The target is the IS66 family insertion sequence element accessory protein TnpB.

Target sequence: MGIEAVCGAAESKSGMYWVVGASVDFRCGAERLLMQVREVLGRNPLDGSAFVFRNRRSNRIKVLRVDAQGVWLATRRLHEGRFCWVSALEPMASLTRRQFRWLCAGVDWQRLSASLPLEMQV

Starting binder sequence: MPPYKIKIGGLNMIVYHEQKNGNLVNFLALVKDKKGKIREAVVYVKVEDYEKKIDPSYLSVEYLDDQ

Backbone model:
């Protein structure tokens, strides 16, 4: 069962998936992460988008999403290794739904995106 | 050299991507589930077992398709 199922992805068809380059303090709850989306990233977190954050070690992610009923904050921790990530200096980058699933699985989604046909990236 | 066919721990896979990530190898692959349906998945095995070409002491499958 993927993190997409936990976040109610079937309801987020119009939203984007964003990965945030800089790490965050994972003691932050949903409200502080929402504030970071608004104030630091300059994004409207209420537009149905999911925002993916990492800890400094990149072995944990948090996925923040607001829907019509409330706020989802889902956490995933790898038993081994690290999530593949954009530069820490990159404010945000967009992901396709397929790239998001690869990222959450700990796969090198950036390398795959460069080498796979577009129909496998949606 | 992807794509290739491999059998690990009784699991037949068509592998499109493999990578080392910590102490695990991640295989992005098409696998046949218990119902015989071909599914996209990531398969995880320990690097040590894979490099020694022995039966995996750890094998995990995470399906990525909607089923």
């Amino acid at each position: 069962m993927g993190i997409e199922a936990v976040c109610g992805a079937a309801e987020s068809k119009s939203g984007m998936y964003w990965v945030v380059g800089a790490s965050v303090d994972f003691r932050c709850g949903a409200e502080r992460l929402l504030m970071q989306v608004r104030e630091v990233l300059g994004r409207n977190p209420l537009d149905g988008s999911a925002f993916v954050f990492r800890n400094r070690r990149s072995n944990r992610i948090k996925v923040l999403r607001v829907d019509a009923q409330g706020v989802w904050l889902a956490t995933r921790r790898l038993h081994e290794g690290r999530f593949c990530w954009v530069s820490a200096l990159e404010p945000m980058a967009s992901l396709t739904r397929r790239q998001f699933r690869w990222l959450c699985a700990g796969v090198d989604w950036q390398r795959l995106s460069a080498s796979l046909p577009l129909e496998m990236q949606v | 050299m992807p794509p290739y066919k491999i059998k690990i721990g009784g699991l037949n896979m068509i592998v499109y991507h493999e990578q080392k990530n910590g102490n695990l190898v991640n295989f992005l692959a098409l696998v046949k589930d218990k119902k015989g349906k071909i599914r996209e998945a990531v398969v995880y095995v320990k690097v040590e077992d894979y490099e020694k070409k022995i039966d995996p002491s750890y094998l995990s499958v995470e399906y990525l398709d909607d089923q």

All structures and binding outcomes here are computed predictions that only experiments could confirm.

## Round 1

The starting binder, the first parent sequence, has no reliable pose, so its contacts are unknown. Is its E62→D + Y63→T variant predicted to bind more or less avidly?

Less avidly, so the parent stays. Both swaps shorten side chains on strand 5, but the variant also lacks a reliable pose to explain the loss.

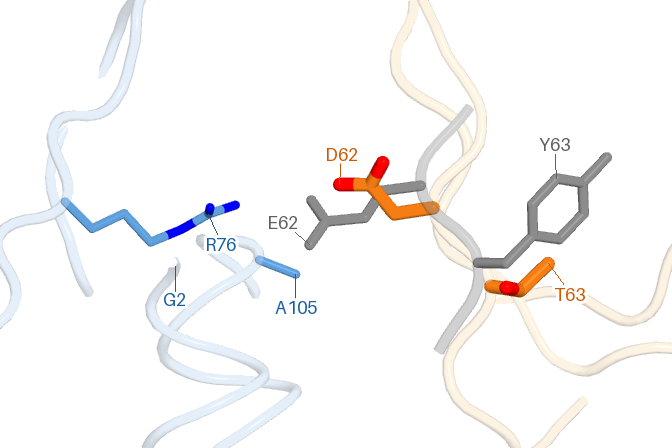
Binder swaps E62→D + Y63→T (old side chains gray, new orange) with target R76 and A105 (blue). These views use one predicted model apiece and draw its polar contacts as dashes; a bond that most other predictions lack is treated as absent in the text.

## Round 2

Is N21→S + E62→Q, at binder positions on strands 2 and 5 with no known partners, likely to hurt the interaction?

Yes, it likely does. One swap shortens a polar side chain and the other removes a charge, but placement remains too uncertain to blame either.

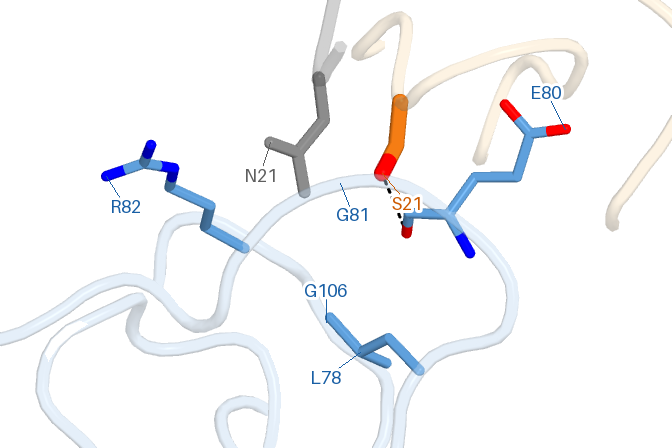
Binder N21→S with target E80, G81 and R82.

## Round 3

Binder L24 (strand 3), E40 (strand 4) and D66 (a loop) likewise have no assignable contacts. Is L24→M + E40→L + D66→G expected to keep, gain or lose binding?

It is expected to lose binding. Two negative charges disappear, though without a dependable pose the cause is unclear.

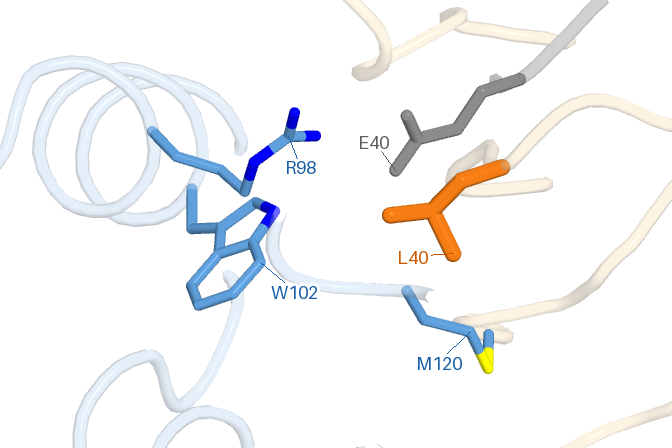
Binder E40→L with target R98 and W102.

## Round 4

The partners of binder I38, on strand 4, and E62 are unknown. Does I38→T + E62→R make modelled binding more or less avid?

More avid, and this becomes the parent sequence. The binder now has a defined pose. Its T38 makes no lasting contact, while R62 rests against target A105, close to the like charge of target R76. These contacts do not readily explain the gain.

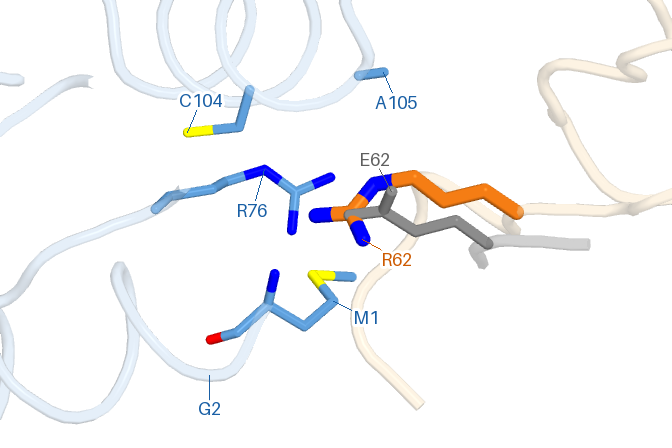
Binder E62→R with target R76 and A105.

## Round 5

Binder N26 (strand 3) and Y44 (strand 4) hydrogen-bond to the target backbone at G106 and A105, respectively. Is N26→L + Y44→R likely to weaken binding?

Yes, predicted binding weakens. L26 lies against target V107, and R44 retains the backbone bond. Binder E18 gains a backbone hydrogen bond to target R111, but binder Y16 leaves target L116 and binder N21 leaves target G81 and R82. Those losses may outweigh the gains.

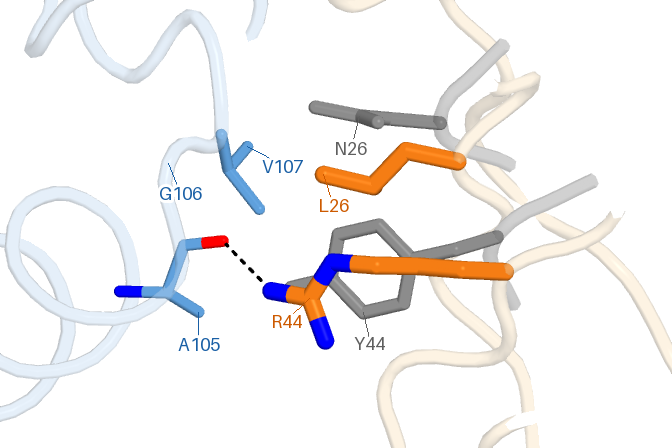
Binder N26→L + Y44→R with target A105, G106 and V107.

## Round 6

Binder H17, on strand 2, touches target L112, and binder N26 bonds to target G106. Binder E40 forms a salt bridge with target R98 and a hydrogen bond to target W102. Should H17→K + N26→M + E40→Y keep, gain or lose binding?

A large loss is predicted, and the pose becomes unreliable. Tyrosine cannot form the salt bridge and methionine cannot replace the amide's hydrogen bond, so several swaps may contribute.

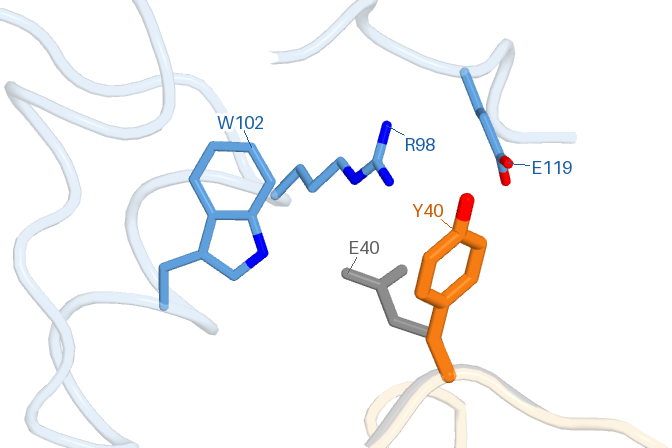
Binder E40→Y, overlaid on the parent's pose, with target R98 and W102.

## Round 7

Binder Q19, on strand 2, bonds to the target backbone at G106 and D108 and lies against V107 and D108. Binder H17 and Y44 contact target L112 and A105, respectively. Is H17→F + Q19→N + Y44→R predicted to bind more or less avidly?

Less avidly, with no trustworthy pose. Asparagine may be too short to reach both backbone groups, though its effect is not isolated.

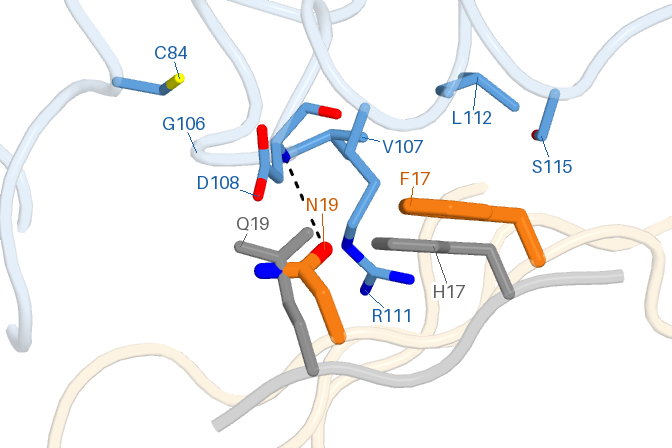
Binder Q19→N + H17→F with target G106, D108 and L112.

## Round 8

Binder N26 bonds to target G106, binder R62 sits by target R76 and A105, and binder D66 forms a salt bridge with target R101. Is N26→L + R62→E + D66→P likely to hurt the interaction?

No, it is predicted to help greatly, and all three swaps enter the parent sequence. E62 forms a salt bridge with target R76, L26 covers target G106 and V107, and P66 grazes target R101. Replacing repulsion with attraction plausibly helps, but the starting binder also has E62, so that residue alone cannot secure the pose.

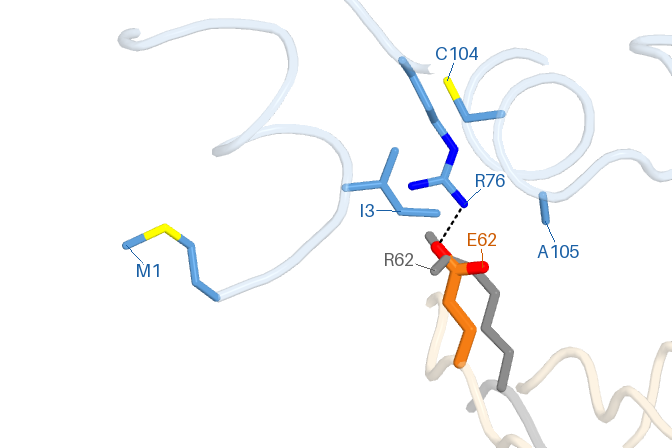
Binder R62→E with target R76 and A105.

## Round 9

Binder N21 touches target G81 and bonds to the target backbone at R82, while binder E40 and E62 pair with target R98 and R76. Is N21→Y + E40→W + E62→Y expected to keep, gain or lose binding?

It is expected to lose heavily. The variant cannot be placed reliably, perhaps because neutral aromatic rings replace both salt-bridging glutamates.

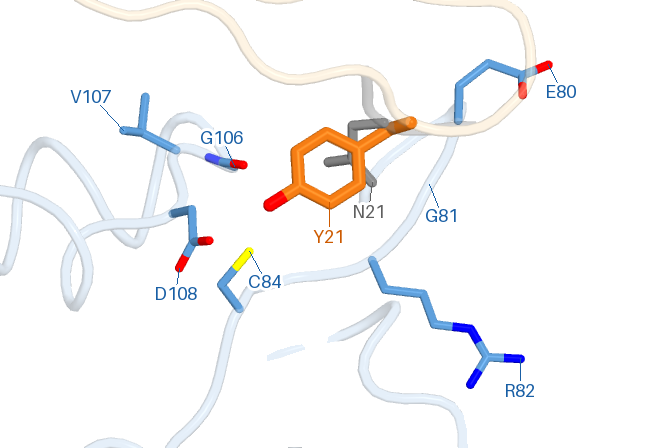
Binder N21→Y, overlaid on the parent's pose, with target G81, R82 and G106.

## Round 10

Binder Y16, on strand 2, only brushes target P117 and M120, and binder Y44 bonds to the target backbone at A105. Does Y16→I + Y44→R give more or less avid modelled binding?

More avid, and both swaps are carried forward. I16 just reaches target L112, and R44 keeps the backbone bond despite nearing the positive target R76. Binder N23 gains a hydrogen bond to target E80, while binder V42 leaves target A105 and V107. Y44→R also appears in two unfavorable variants, so the benefit may come from I16 or depend on the surrounding sequence.

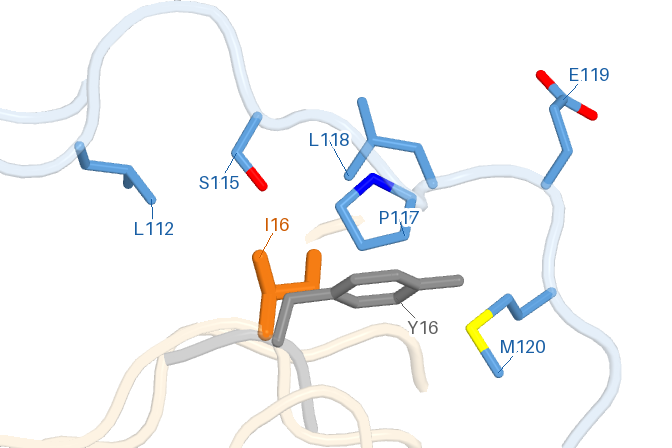
Binder Y16→I with target L112, P117 and M120.

## Round 11

Binder N21 engages target G81 and R82, whereas binder L30, on strand 3, has no steady partner. Is N21→D + L30→Y likely to harm binding?

No, predicted binding stays about the same, and the parent is retained. D21 still touches target G81 but loses the backbone bond, and binder N23, L26 and L28 also lose contacts. A new hydrogen bond from Y30 to target R98 may compensate.

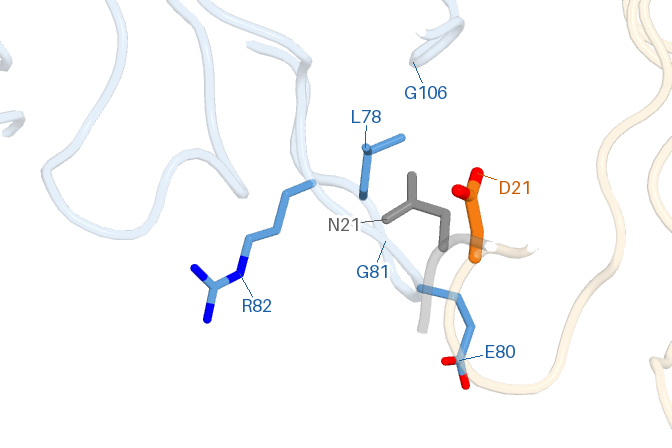
Binder N21→D with target E80, G81 and R82.

## Round 12

Binder I14 (strand 2) has no steady partner, binder N23 (a loop) bonds to target E80, and binder L28 (strand 3) nestles against target W102 and L112. Should I14→S + N23→V + L28→P keep, gain or lose binding?

A large loss is expected, with no dependable pose. Proline lacks the backbone NH used in strand pairing and may distort the sheet, while valine's side chain cannot hydrogen-bond.

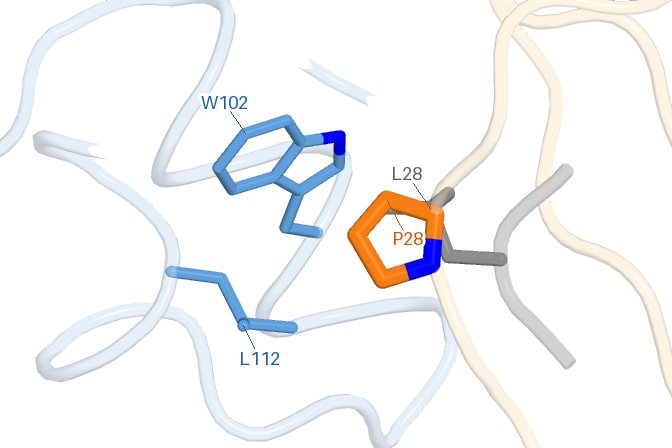
Binder L28→P with target W102 and L112.

## Round 13

Binder N12, on strand 2, makes no lasting contact, and binder loop residue L64 skims target R101, W102 and A105. Is N12→Q + L64→W predicted to bind more or less avidly?

Far less avidly. Q12 remains unengaged, and W64 presses against target R101 and W102. However, binder E40 loses its bond to target W102, and binder N23 loses some contact with target E80. The bulky ring may push the binder out of position.

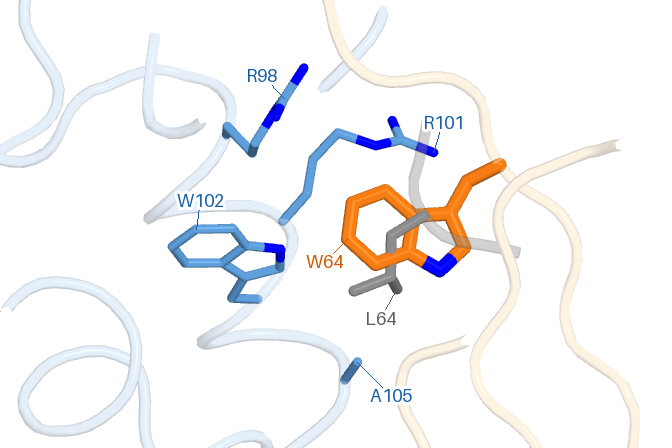
Binder L64→W with target R101, W102 and A105.

## Round 14

Binder L30 lacks a steady partner, binder E40 engages target R98 and W102, and binder loop residue D65 grazes target R101. Is L30→F + E40→K + D65→H likely to hurt the interaction?

Yes, the predicted damage is large. F30 finds no partner, K40 touches target V122 instead, and H65 hydrogen-bonds to target R101. Binder L28 also leaves target W102. Reversing the charge that faces target R98 is a plausible cause, though it is not tested alone.

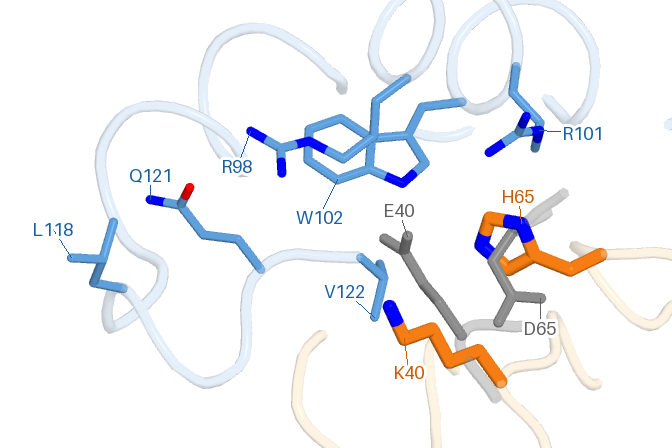
Binder E40→K + D65→H with target R98, R101, W102 and V122.

## Round 15

Binder loop residue G22 brushes target E80 and G81, binder L28 meets target W102 and L112, and binder L30 is unengaged. Is G22→Y + L28→H + L30→V expected to keep, gain or lose binding?

It is expected to lose a great deal, and its placement becomes uncertain. Polar histidine may suit the hydrophobic patch poorly, and replacing glycine may strain the binder's turn.

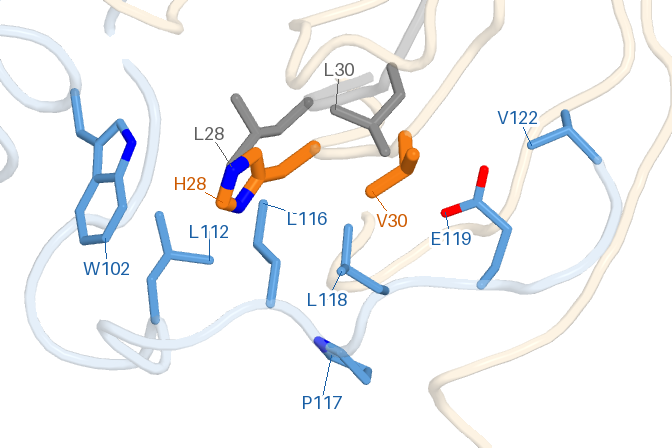
Binder L28→H + L30→V with target W102 and L112.

## Round 16

Binder N12 has no regular partner, while binder N21 contacts target G81 and R82. Does N12→W + N21→W make modelled binding more or less avid?

About equally avid, so the parent stays. W12 is unengaged, but W21 spreads across target L78, E80, G81 and G106 and bonds to the target backbone at R82 and G106. Binder N23 loses its backbone bond to target E80, which may offset the broader contact.

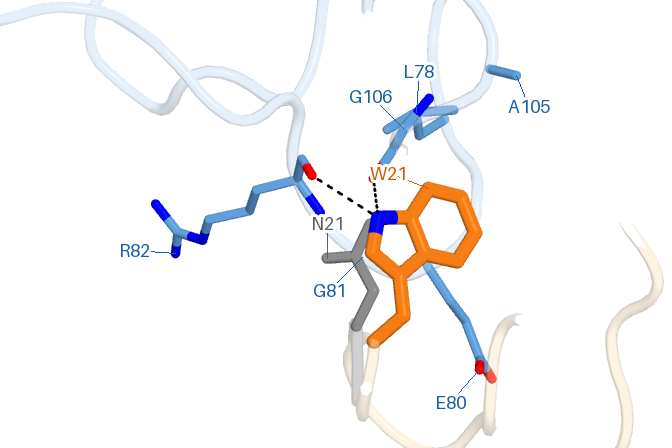
Binder N21→W with target L78, E80, R82 and G106.

## Round 17

Binder loop residue P3 makes no steady contact, and binder Q19 bonds to the target backbone at G106 and D108. Is P3→F + Q19→Y likely to weaken binding?

No, little change is predicted, and neither swap is kept. Y19 gives up those bonds but lies against target C84, V107 and D108, while F3 reaches target M120. Binder H17 and V42 gain contacts with target D108 and A105, respectively. These additions may balance the lost bonds.

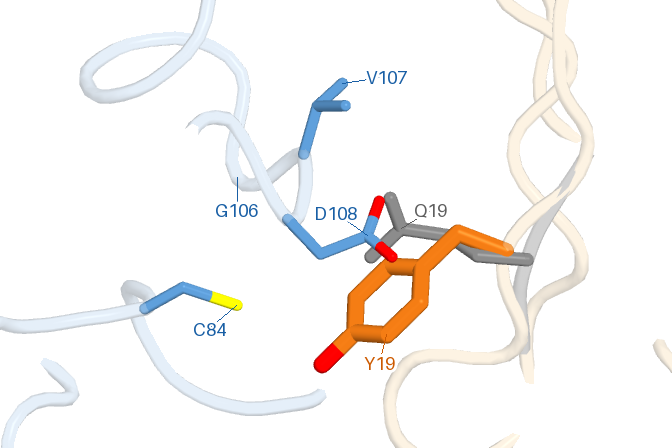
Binder Q19→Y with target C84, V107 and D108.

## Round 18

Binder R44 bonds to target A105 near target R76, the salt-bridge partner of binder E62. Should R44→W + E62→R keep, gain or lose binding?

A large loss is predicted. W44 only grazes target A105, and R62 pairs with target E4 but sits close to target R76. Binder N21 and N23 also lose contacts. Charge repulsion and the missing backbone bond may both matter, although the gain in round 4 suggests that the cost of E62→R depends on context.

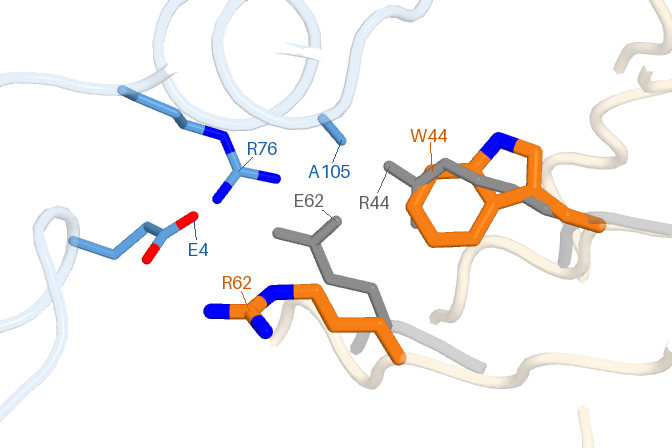
Binder R44→W + E62→R with target E4, R76 and A105.

## Round 19

Binder K5 (strand 1) and K32 (strand 3) have no lasting target contacts, while binder E62 pairs with target R76. Is K5→S + K32→W + E62→V predicted to bind more or less avidly?

Far less avidly. None of the new residues steadily engages the target, and binder N21 and N23 lose contacts along target E80 to R82. Removing the salt bridge may loosen the wider interface, though the lysine swaps could contribute.

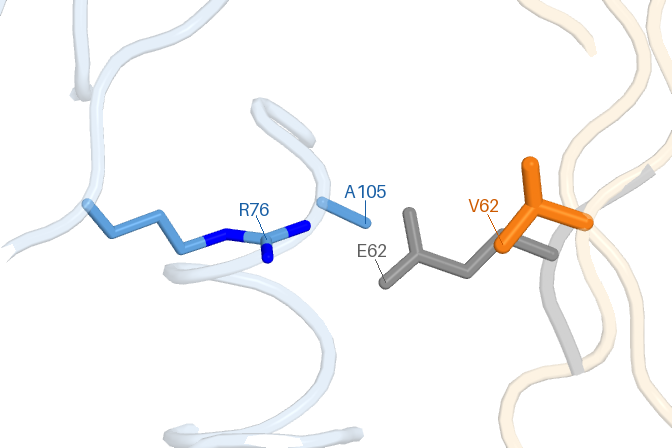
Binder E62→V with target R76 and A105.

## What the predictions favor

The best design is the parent sequence from round 10, predicted to bind far better than the start and with a confidently modelled interface. It carries Y16→I + N26→L + I38→T + Y44→R + D66→P.

Final binder sequence: MPPYKIKIGGLNMIVIHEQKNGNLVLFLALVKDKKGKTREAVVRVKVEDYEKKIDPSYLSVEYLDPQ

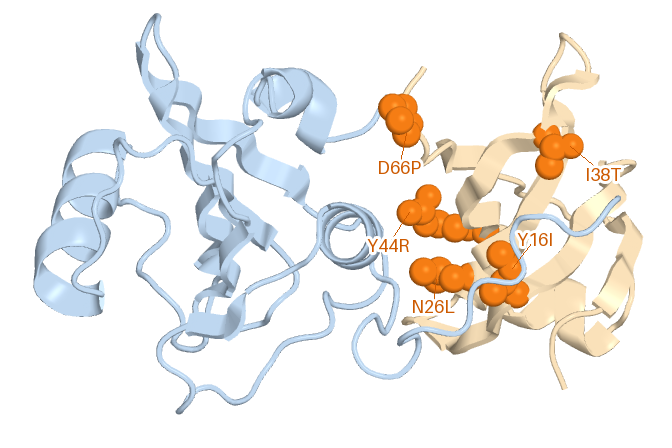
The final complex, with the target pale blue, the binder pale orange and side chains that differ from the start as orange spheres.

Because every round combines swaps, preferences at single positions are inferences. The predictions favor glutamates at binder positions 40 and 62, facing target R98 and R76. They also favor nonpolar contact: binder L28 against target W102 and L112, binder L26 against target G106, and binder P66 against target R101. Binder H17 and L24 add contact with target L112 and E80, respectively.

Hydrogen bonds complete the modelled interface. Binder Q19, N21 and R44 reach the target backbone, and binder N23 holds target E80. Aromatic residues appear tolerable at binder positions 19 and 21, without a net gain in the combinations tried.

The predictions disfavor variants that remove either glutamate from this interface, put proline or histidine at binder position 28, or put tryptophan at binder position 44 or 64. Added bulk and new contacts bring no predicted benefit when they come at the expense of the salt bridges.